# Reshaping a helical minibinder against a DUF192 domain-containing protein

The starting design was a 66-residue minibinder with three helices, the first and third of which lay against its target, a DUF192 domain-containing protein.

Target sequence: MMKKLFILFSLLLLTGCTQKSQVSIKNHAFDVEIASNTAERAKGLMFRKSLDEDKGMLFIFPKQEKHSFWMKNTYIPLDIIWINEAKEIVYIQKNAQPHSGSINPDIEAKYVLEINTGLSDKYNFKLEDKVSLEGI

Starting binder: DEEEEEEKAFDRFAAYIEKMEKSGKADFEKVLKEAEFYKSKGKTWIVQLLFSAVVRFIFNNLILNQ

All structures and outcomes described here were computed, and none was measured in the laboratory.

On binder helix 1, F10 nestled among target A42, K43, M46 and F47. Binder E7 and D11 formed salt bridges with target K43, and binder E3 formed one with target K49 while resting on Y75. Binder E6 and E7 flanked target F47, with E6 also hydrogen-bonded to target N73. Farther along, binder I17, E18 and E21 met target T38 and A39. From helix 3, binder W45 lay against target M46, W70 and K72, and binder L49 also leaned on W70.

Each candidate was built from the best design so far and compared with it. Replacements, always in the binder, were carried forward only when the candidate came out ahead.

## Helix 3 and the margins of the interface

The first candidate, L64→K, was predicted to bind more tightly. Neither side chain made lasting contact with the target from this spot near the end of helix 3, so the contacts did not explain the gain. The lysine was kept.

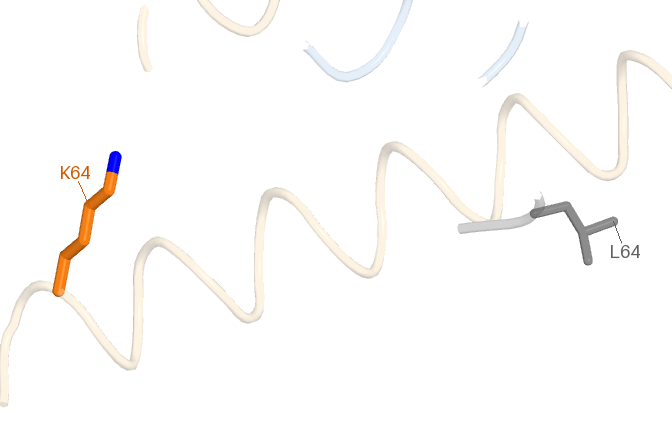
Binder L64→K is shown with the old binder laid onto the new pose, the old side chain gray and the new one orange; target residues, blue in close-ups, are too distant to appear. Here and below, any dashes link polar atoms that lie close in one sampled model; only those that persist from model to model count as bonds in the text.

With E3→W + W45→E + I63→Q, the modelled interaction got much weaker, and the binder could not be placed reliably. Binder E3 had paired with target K49, W45 had covered target M46, W70 and K72, and I63 had only grazed target K63. Trading a broad aromatic ring for a small acid was a plausible cause, but the three effects could not be separated.

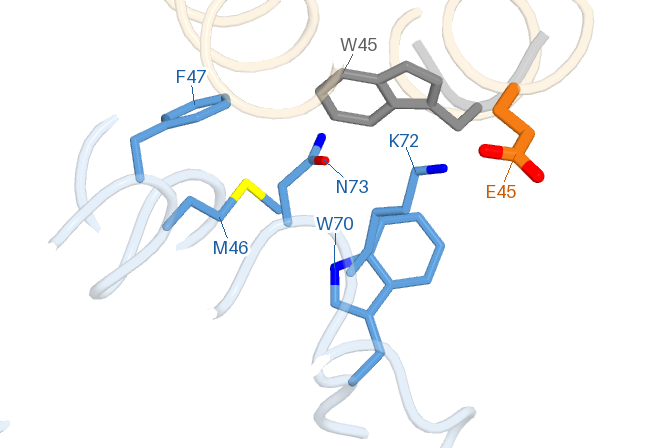
Binder W45→E is overlaid on the earlier pose, near target M46, W70 and K72.

F13→L + R56→A was predicted to destabilize the complex severely, leaving its geometry uncertain. In the best design so far, binder F13 brushed target A42 and binder R56 formed a salt bridge with target E65. Alanine could not supply that charge, while leucine may have changed how helix 1 was supported.

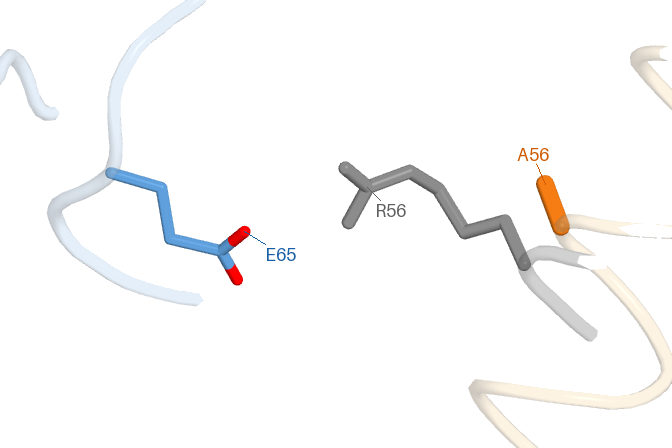
Binder R56→A is shown beside target E65.

Q48→G + N60→D left predicted binding about the same and was not kept. Binder Q48 had skimmed target W70, a touch that glycine lost, and position 60 stayed clear of the target with either residue. These helix 3 side chains apparently contributed little.

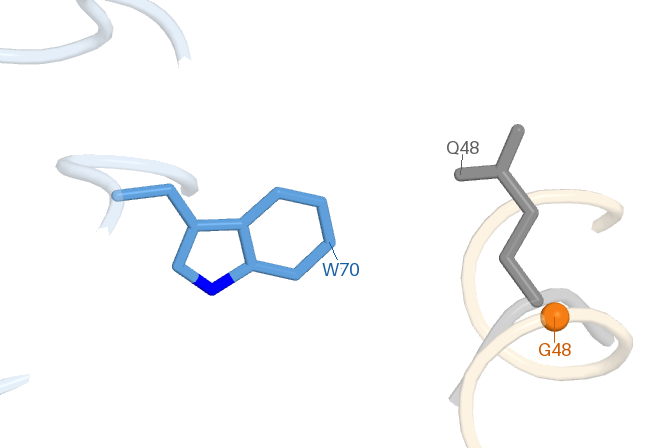
Binder Q48→G is shown next to target W70.

## Around target W70 and K43

The candidate I17→V + L49→D was predicted to bind far more weakly, and no trustworthy arrangement emerged. Binder I17 had rested against target T38, and binder L49 against target W70. Valine shortened one nonpolar side chain, and aspartate put a charge where the other had met an aromatic ring. Either could have been costly.

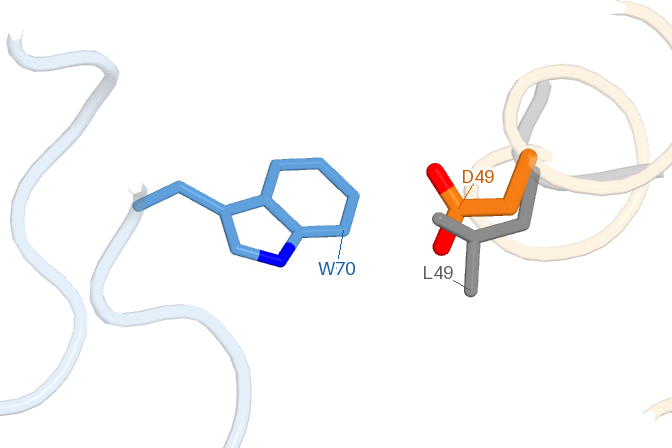
Binder L49→D is superimposed on the earlier pose beside target W70.

On its own, W45→M made the modelled interaction much weaker. The binder's tryptophan had spanned target M46, W70 and K72, whereas the methionine version had no dependable placement. Methionine is hydrophobic but thin and flexible, which suggested that this patch needed the breadth and rigidity of a ring as well.

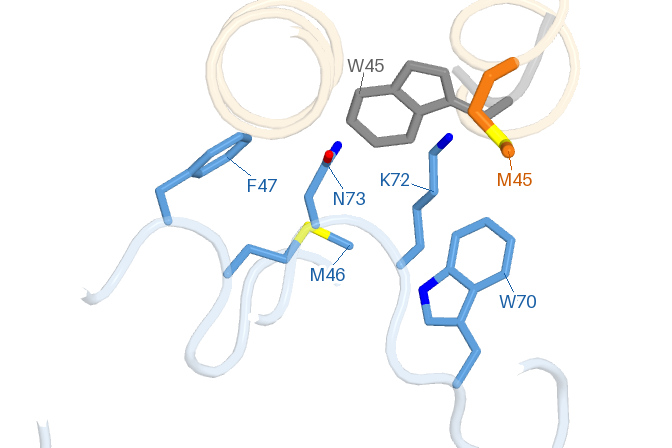
Binder W45→M is laid onto the earlier pose among target M46, W70 and K72.

For F10→D + D11→Y + W45→L, the prediction was a greatly destabilized complex with an unresolved binding position. The candidate gave up the binder ring that lay against target A42, K43 and F47, the neighboring acid that paired with K43, and the tryptophan at target W70. With both binding helices altered, no single replacement could be blamed.

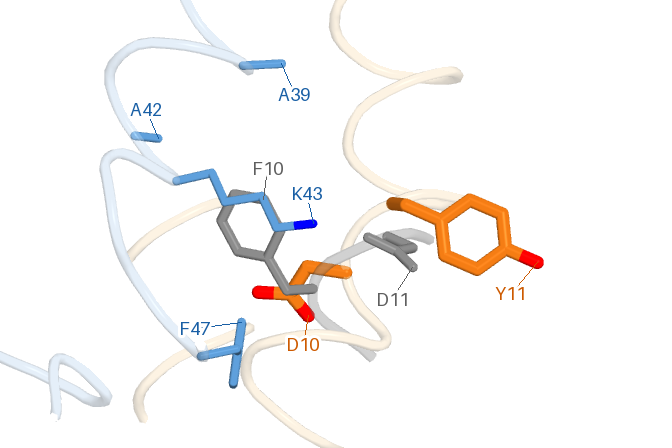
Binder F10→D + D11→Y is overlaid on the earlier pose, facing target A42, K43 and F47.

W45→R, another single replacement, was expected to bind much more weakly, and the model found no convincing fit. Arginine can stack on aromatic rings, but here it would bring positive charge close to target K72. Like methionine, it also lacked the wide ring surface that binder W45 had spread over target M46 and W70.

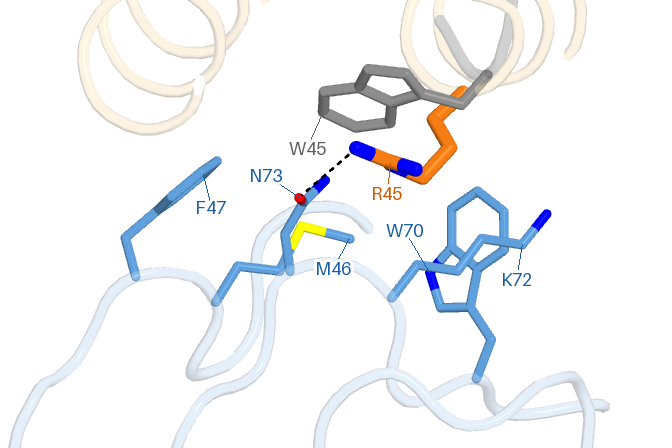
Binder W45→R is shown with target M46, W70 and K72.

The modelled interaction got far weaker with D11→Y + F13→L, and the docking was again uncertain. Tyrosine could not reproduce the salt bridge from binder D11 to target K43, and leucine removed the ring that had grazed target A42. Each replacement had already appeared in a poor candidate, but neither was tested alone.

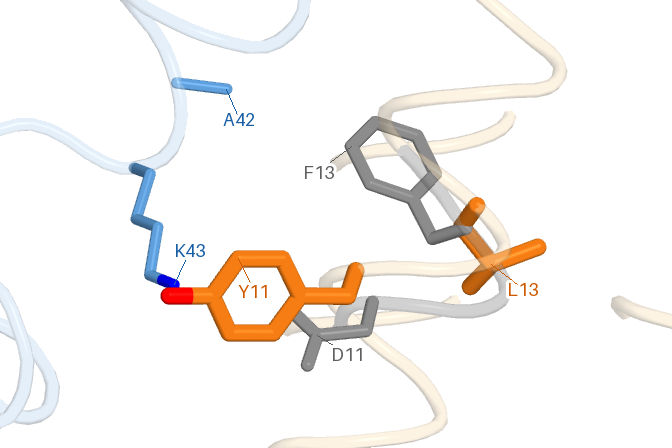
Binder D11→Y + F13→L is placed on the earlier pose near target A42 and K43.

## The faces of helices 1 and 3

F13→Y + I46→L was predicted to stabilize the complex, and both replacements joined L64→K in the best design so far. Binder Y13 kept an aromatic ring and lightly touched target T38 as well as A42. Position 46, on helix 3, held no lasting target contact before or after. The tyrosine's longer reach or better packing within the binder might have helped, but so small a contact change could not settle which.

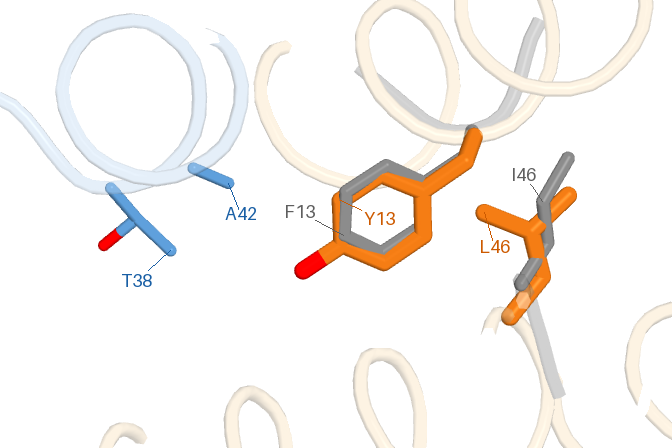
Binder F13→Y + I46→L is shown with target T38 and A42.

E6→M + W45→D gave a much weaker modelled interaction, without a credible bound arrangement. Binder E6 had lain against target F47 and hydrogen-bonded to N73, a bond that methionine was ill suited to make. Aspartate could cover little of the surface that binder W45 had occupied on target W70 and K72, in keeping with the earlier losses at that position.

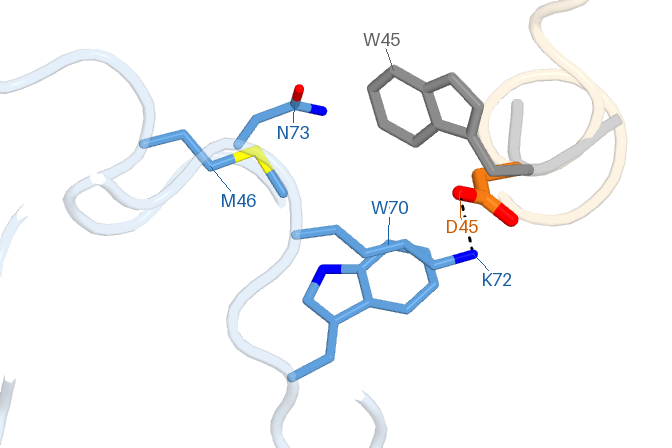
Binder W45→D is shown near target M46, W70 and K72.

E3→D + L49→E was predicted to bind far more weakly. Binder D3 retained the salt bridge to target K49 and hydrogen-bonded to Y75, and binder E49 still lay against target W70. Helix 1 even gained contacts with target M46, A39 and T38, although binder R56 lost its bridge to target E65. That loss, or the cost of holding an acid against an aromatic ring, may have outweighed the additions.

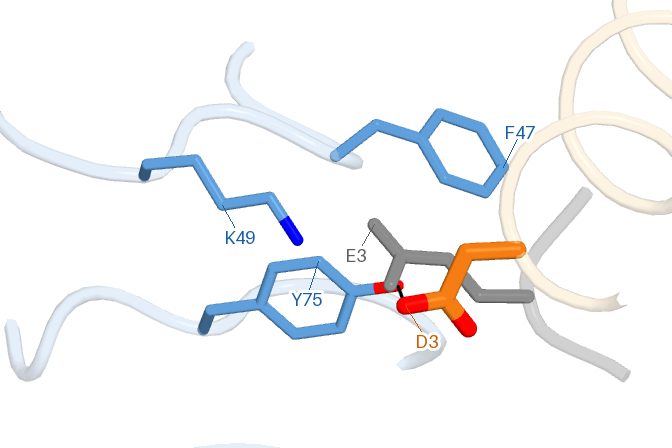
Binder E3→D is shown alongside target F47, K49 and Y75.

Predicted stability was essentially unchanged by Y38→F + Q48→G, so the pair was set aside. Binder position 38 sat on helix 2, and neither it nor position 48 engaged the target consistently in either design.

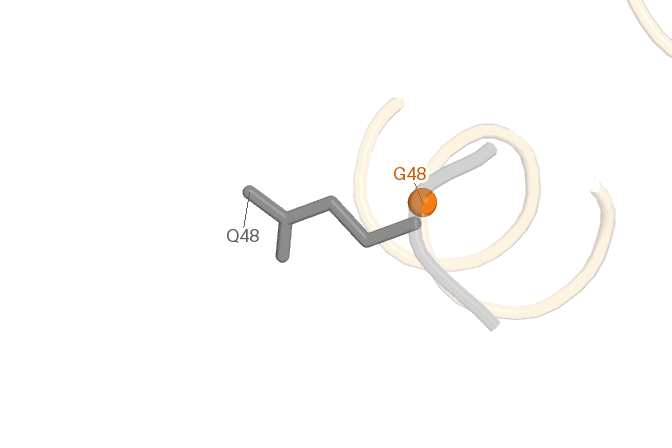
Binder Q48→G is shown with no target residue near enough to draw.

## Helix 1 along target N37 to K49

With E7→K + E21→R, the modelled interaction got weaker. Binder K7 still lay against target F47, but R21 lost the hydrogen bond that glutamate had made to target T38. Three other pairings also disappeared: binder F10 with target F47, binder D11 with target K43, and binder E18 with target A39. A positive charge near target K43 may have unsettled the helix, though the two charge reversals were not separated.

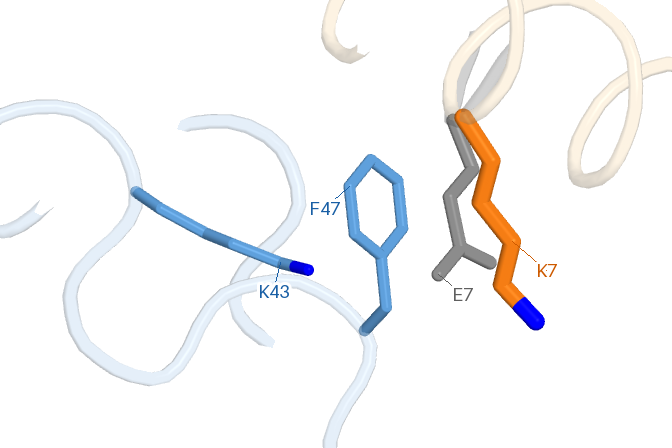
Binder E7→K is shown beside target K43 and F47.

F10→L + E21→Q + L49→Y was predicted to destabilize the complex greatly, and its placement was left in doubt. Leucine offered less surface than binder F10 had presented to target A42, K43 and F47. Glutamine took the charge from the group bonded to target T38, and tyrosine added bulk where binder L49 had met target W70. Any of these could have spoiled the fit.

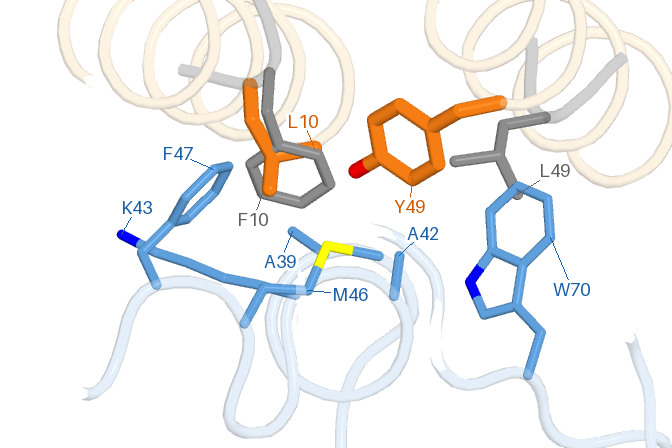
Binder F10→L + L49→Y is overlaid on the earlier pose with target A42, K43, F47 and W70.

E18→N + S23→T + Y38→F was predicted to bind more tightly, and all three replacements were carried forward. Binder E18 had rested on target A39, whereas the shorter, neutral asparagine only brushed A39 and N37. Binder positions 23 and 38 stayed out of regular contact with the target. The contacts offered no clear explanation, and Y38→F had earlier been part of a neutral pair.

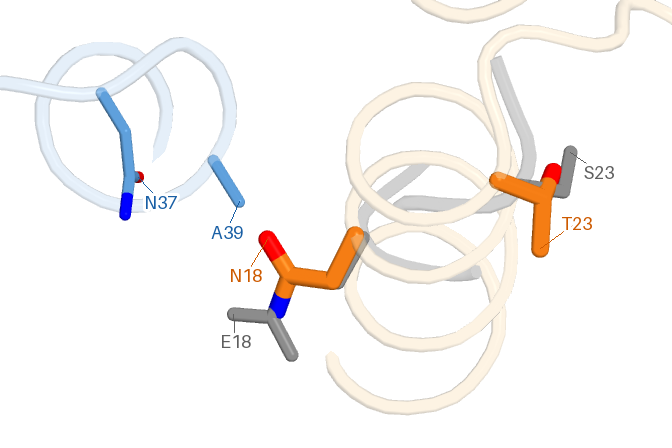
Binder E18→N + S23→T is shown near target N37 and A39.

The single replacement E6→F made the modelled interaction far weaker. Binder E6 had lain against target F47, and the new ring touched both F47 and N73, but binder F10 lost its own contact with F47. The added ring may have crowded out its neighbor, so an aromatic partner on the target did not guarantee room for another aromatic side chain.

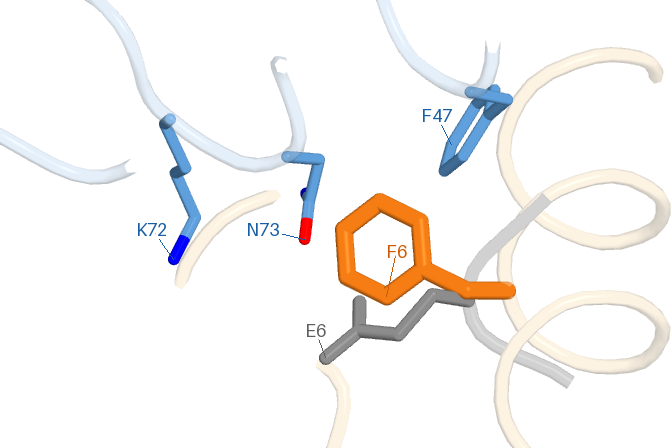
Binder E6→F is shown with target F47, K72 and N73.

For E3→R + E21→R, the complex was predicted to be strongly destabilized. Binder R3 hydrogen-bonded to the backbone of target F47 and lay against F47, K49 and Y75, but the former salt bridge with K49 became a close meeting of like charges. Binder R21 moved against target N37 and gave up the hydrogen bond to T38. Repulsion and that missing bond were both plausible causes.

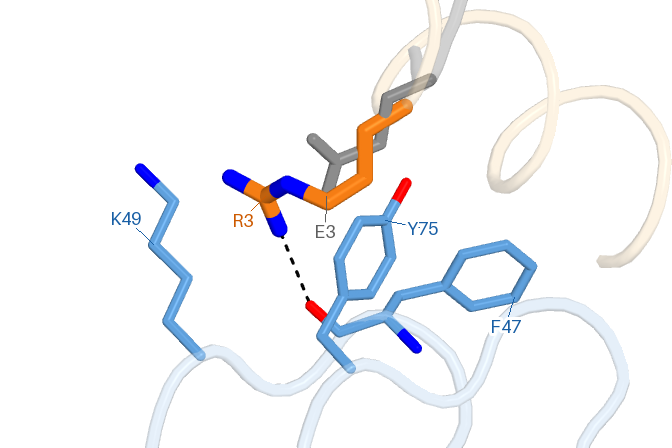
Binder E3→R is shown next to target F47, K49 and Y75.

E3→I + T44→E + Q48→G made no appreciable difference to predicted binding and was not adopted. Binder I3 kept the contact with target Y75 but lacked the bridge to K49, while binder E7 gained a contact with target K43. Binder positions 44 and 48 remained off the interface. The bridge to K49 therefore seemed dispensable, at least in this combination.

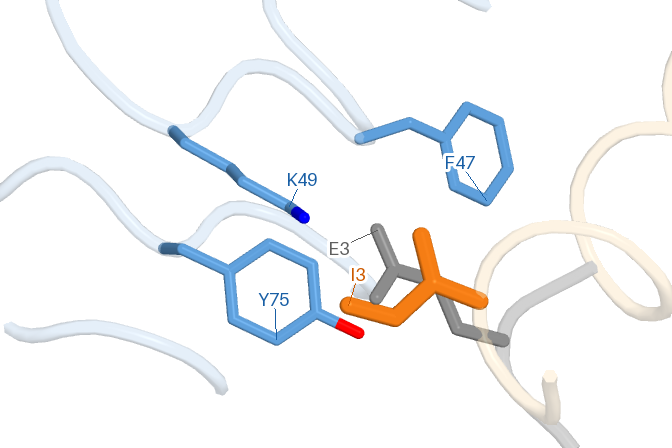
Binder E3→I is shown facing target F47, K49 and Y75.

## What the target's surface favored

The best design overall carried F13→Y + E18→N + S23→T + Y38→F + I46→L + L64→K. It was predicted to bind far more tightly than the starting design, with a confidently modelled interface.

Final binder: DEEEEEEKAFDRYAAYINKMEKTGKADFEKVLKEAEFFKSKGKTWLVQLLFSAVVRFIFNNLIKNQ

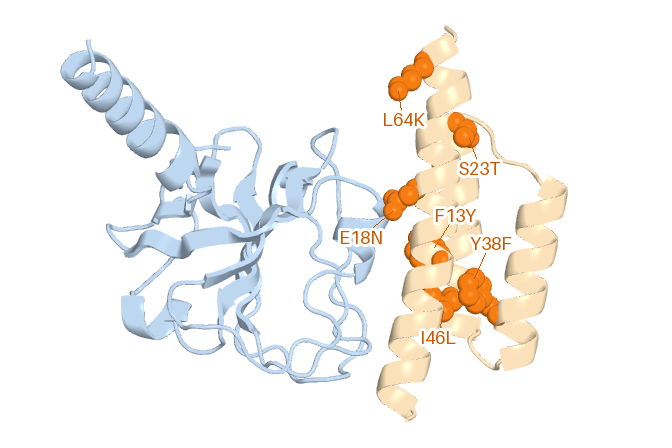
The whole final complex is shown with the target pale blue, the binder pale orange and the side chains that differ from the start as orange spheres.

The predicted gains came from replacements at the rim of the interface or away from it, while the central side chains stayed in place. The clearest preference was for tryptophan at binder position 45, against target M46, W70 and K72, where neither methionine nor arginine could substitute. The predictions also favored phenylalanine at binder position 10 against target A42, K43 and F47, leucine at 49 against target W70, isoleucine at 17 against target T38, and an aromatic ring at 13, although those positions were changed only in combinations.

Around this core, the favored design matched the target's polar groups, with binder E7 and D11 at target K43, binder R56 at target E65, and binder E21 at target T38. Position 3 appeared to accept either glutamate or isoleucine against target Y75.

The predictions argued against shrinking the central rings, putting an acid at binder position 49, or crowding target F47 with phenylalanine at position 6. They also disfavored candidates with positive charges at binder positions 3, 7 or 21, the first two of which faced target lysines.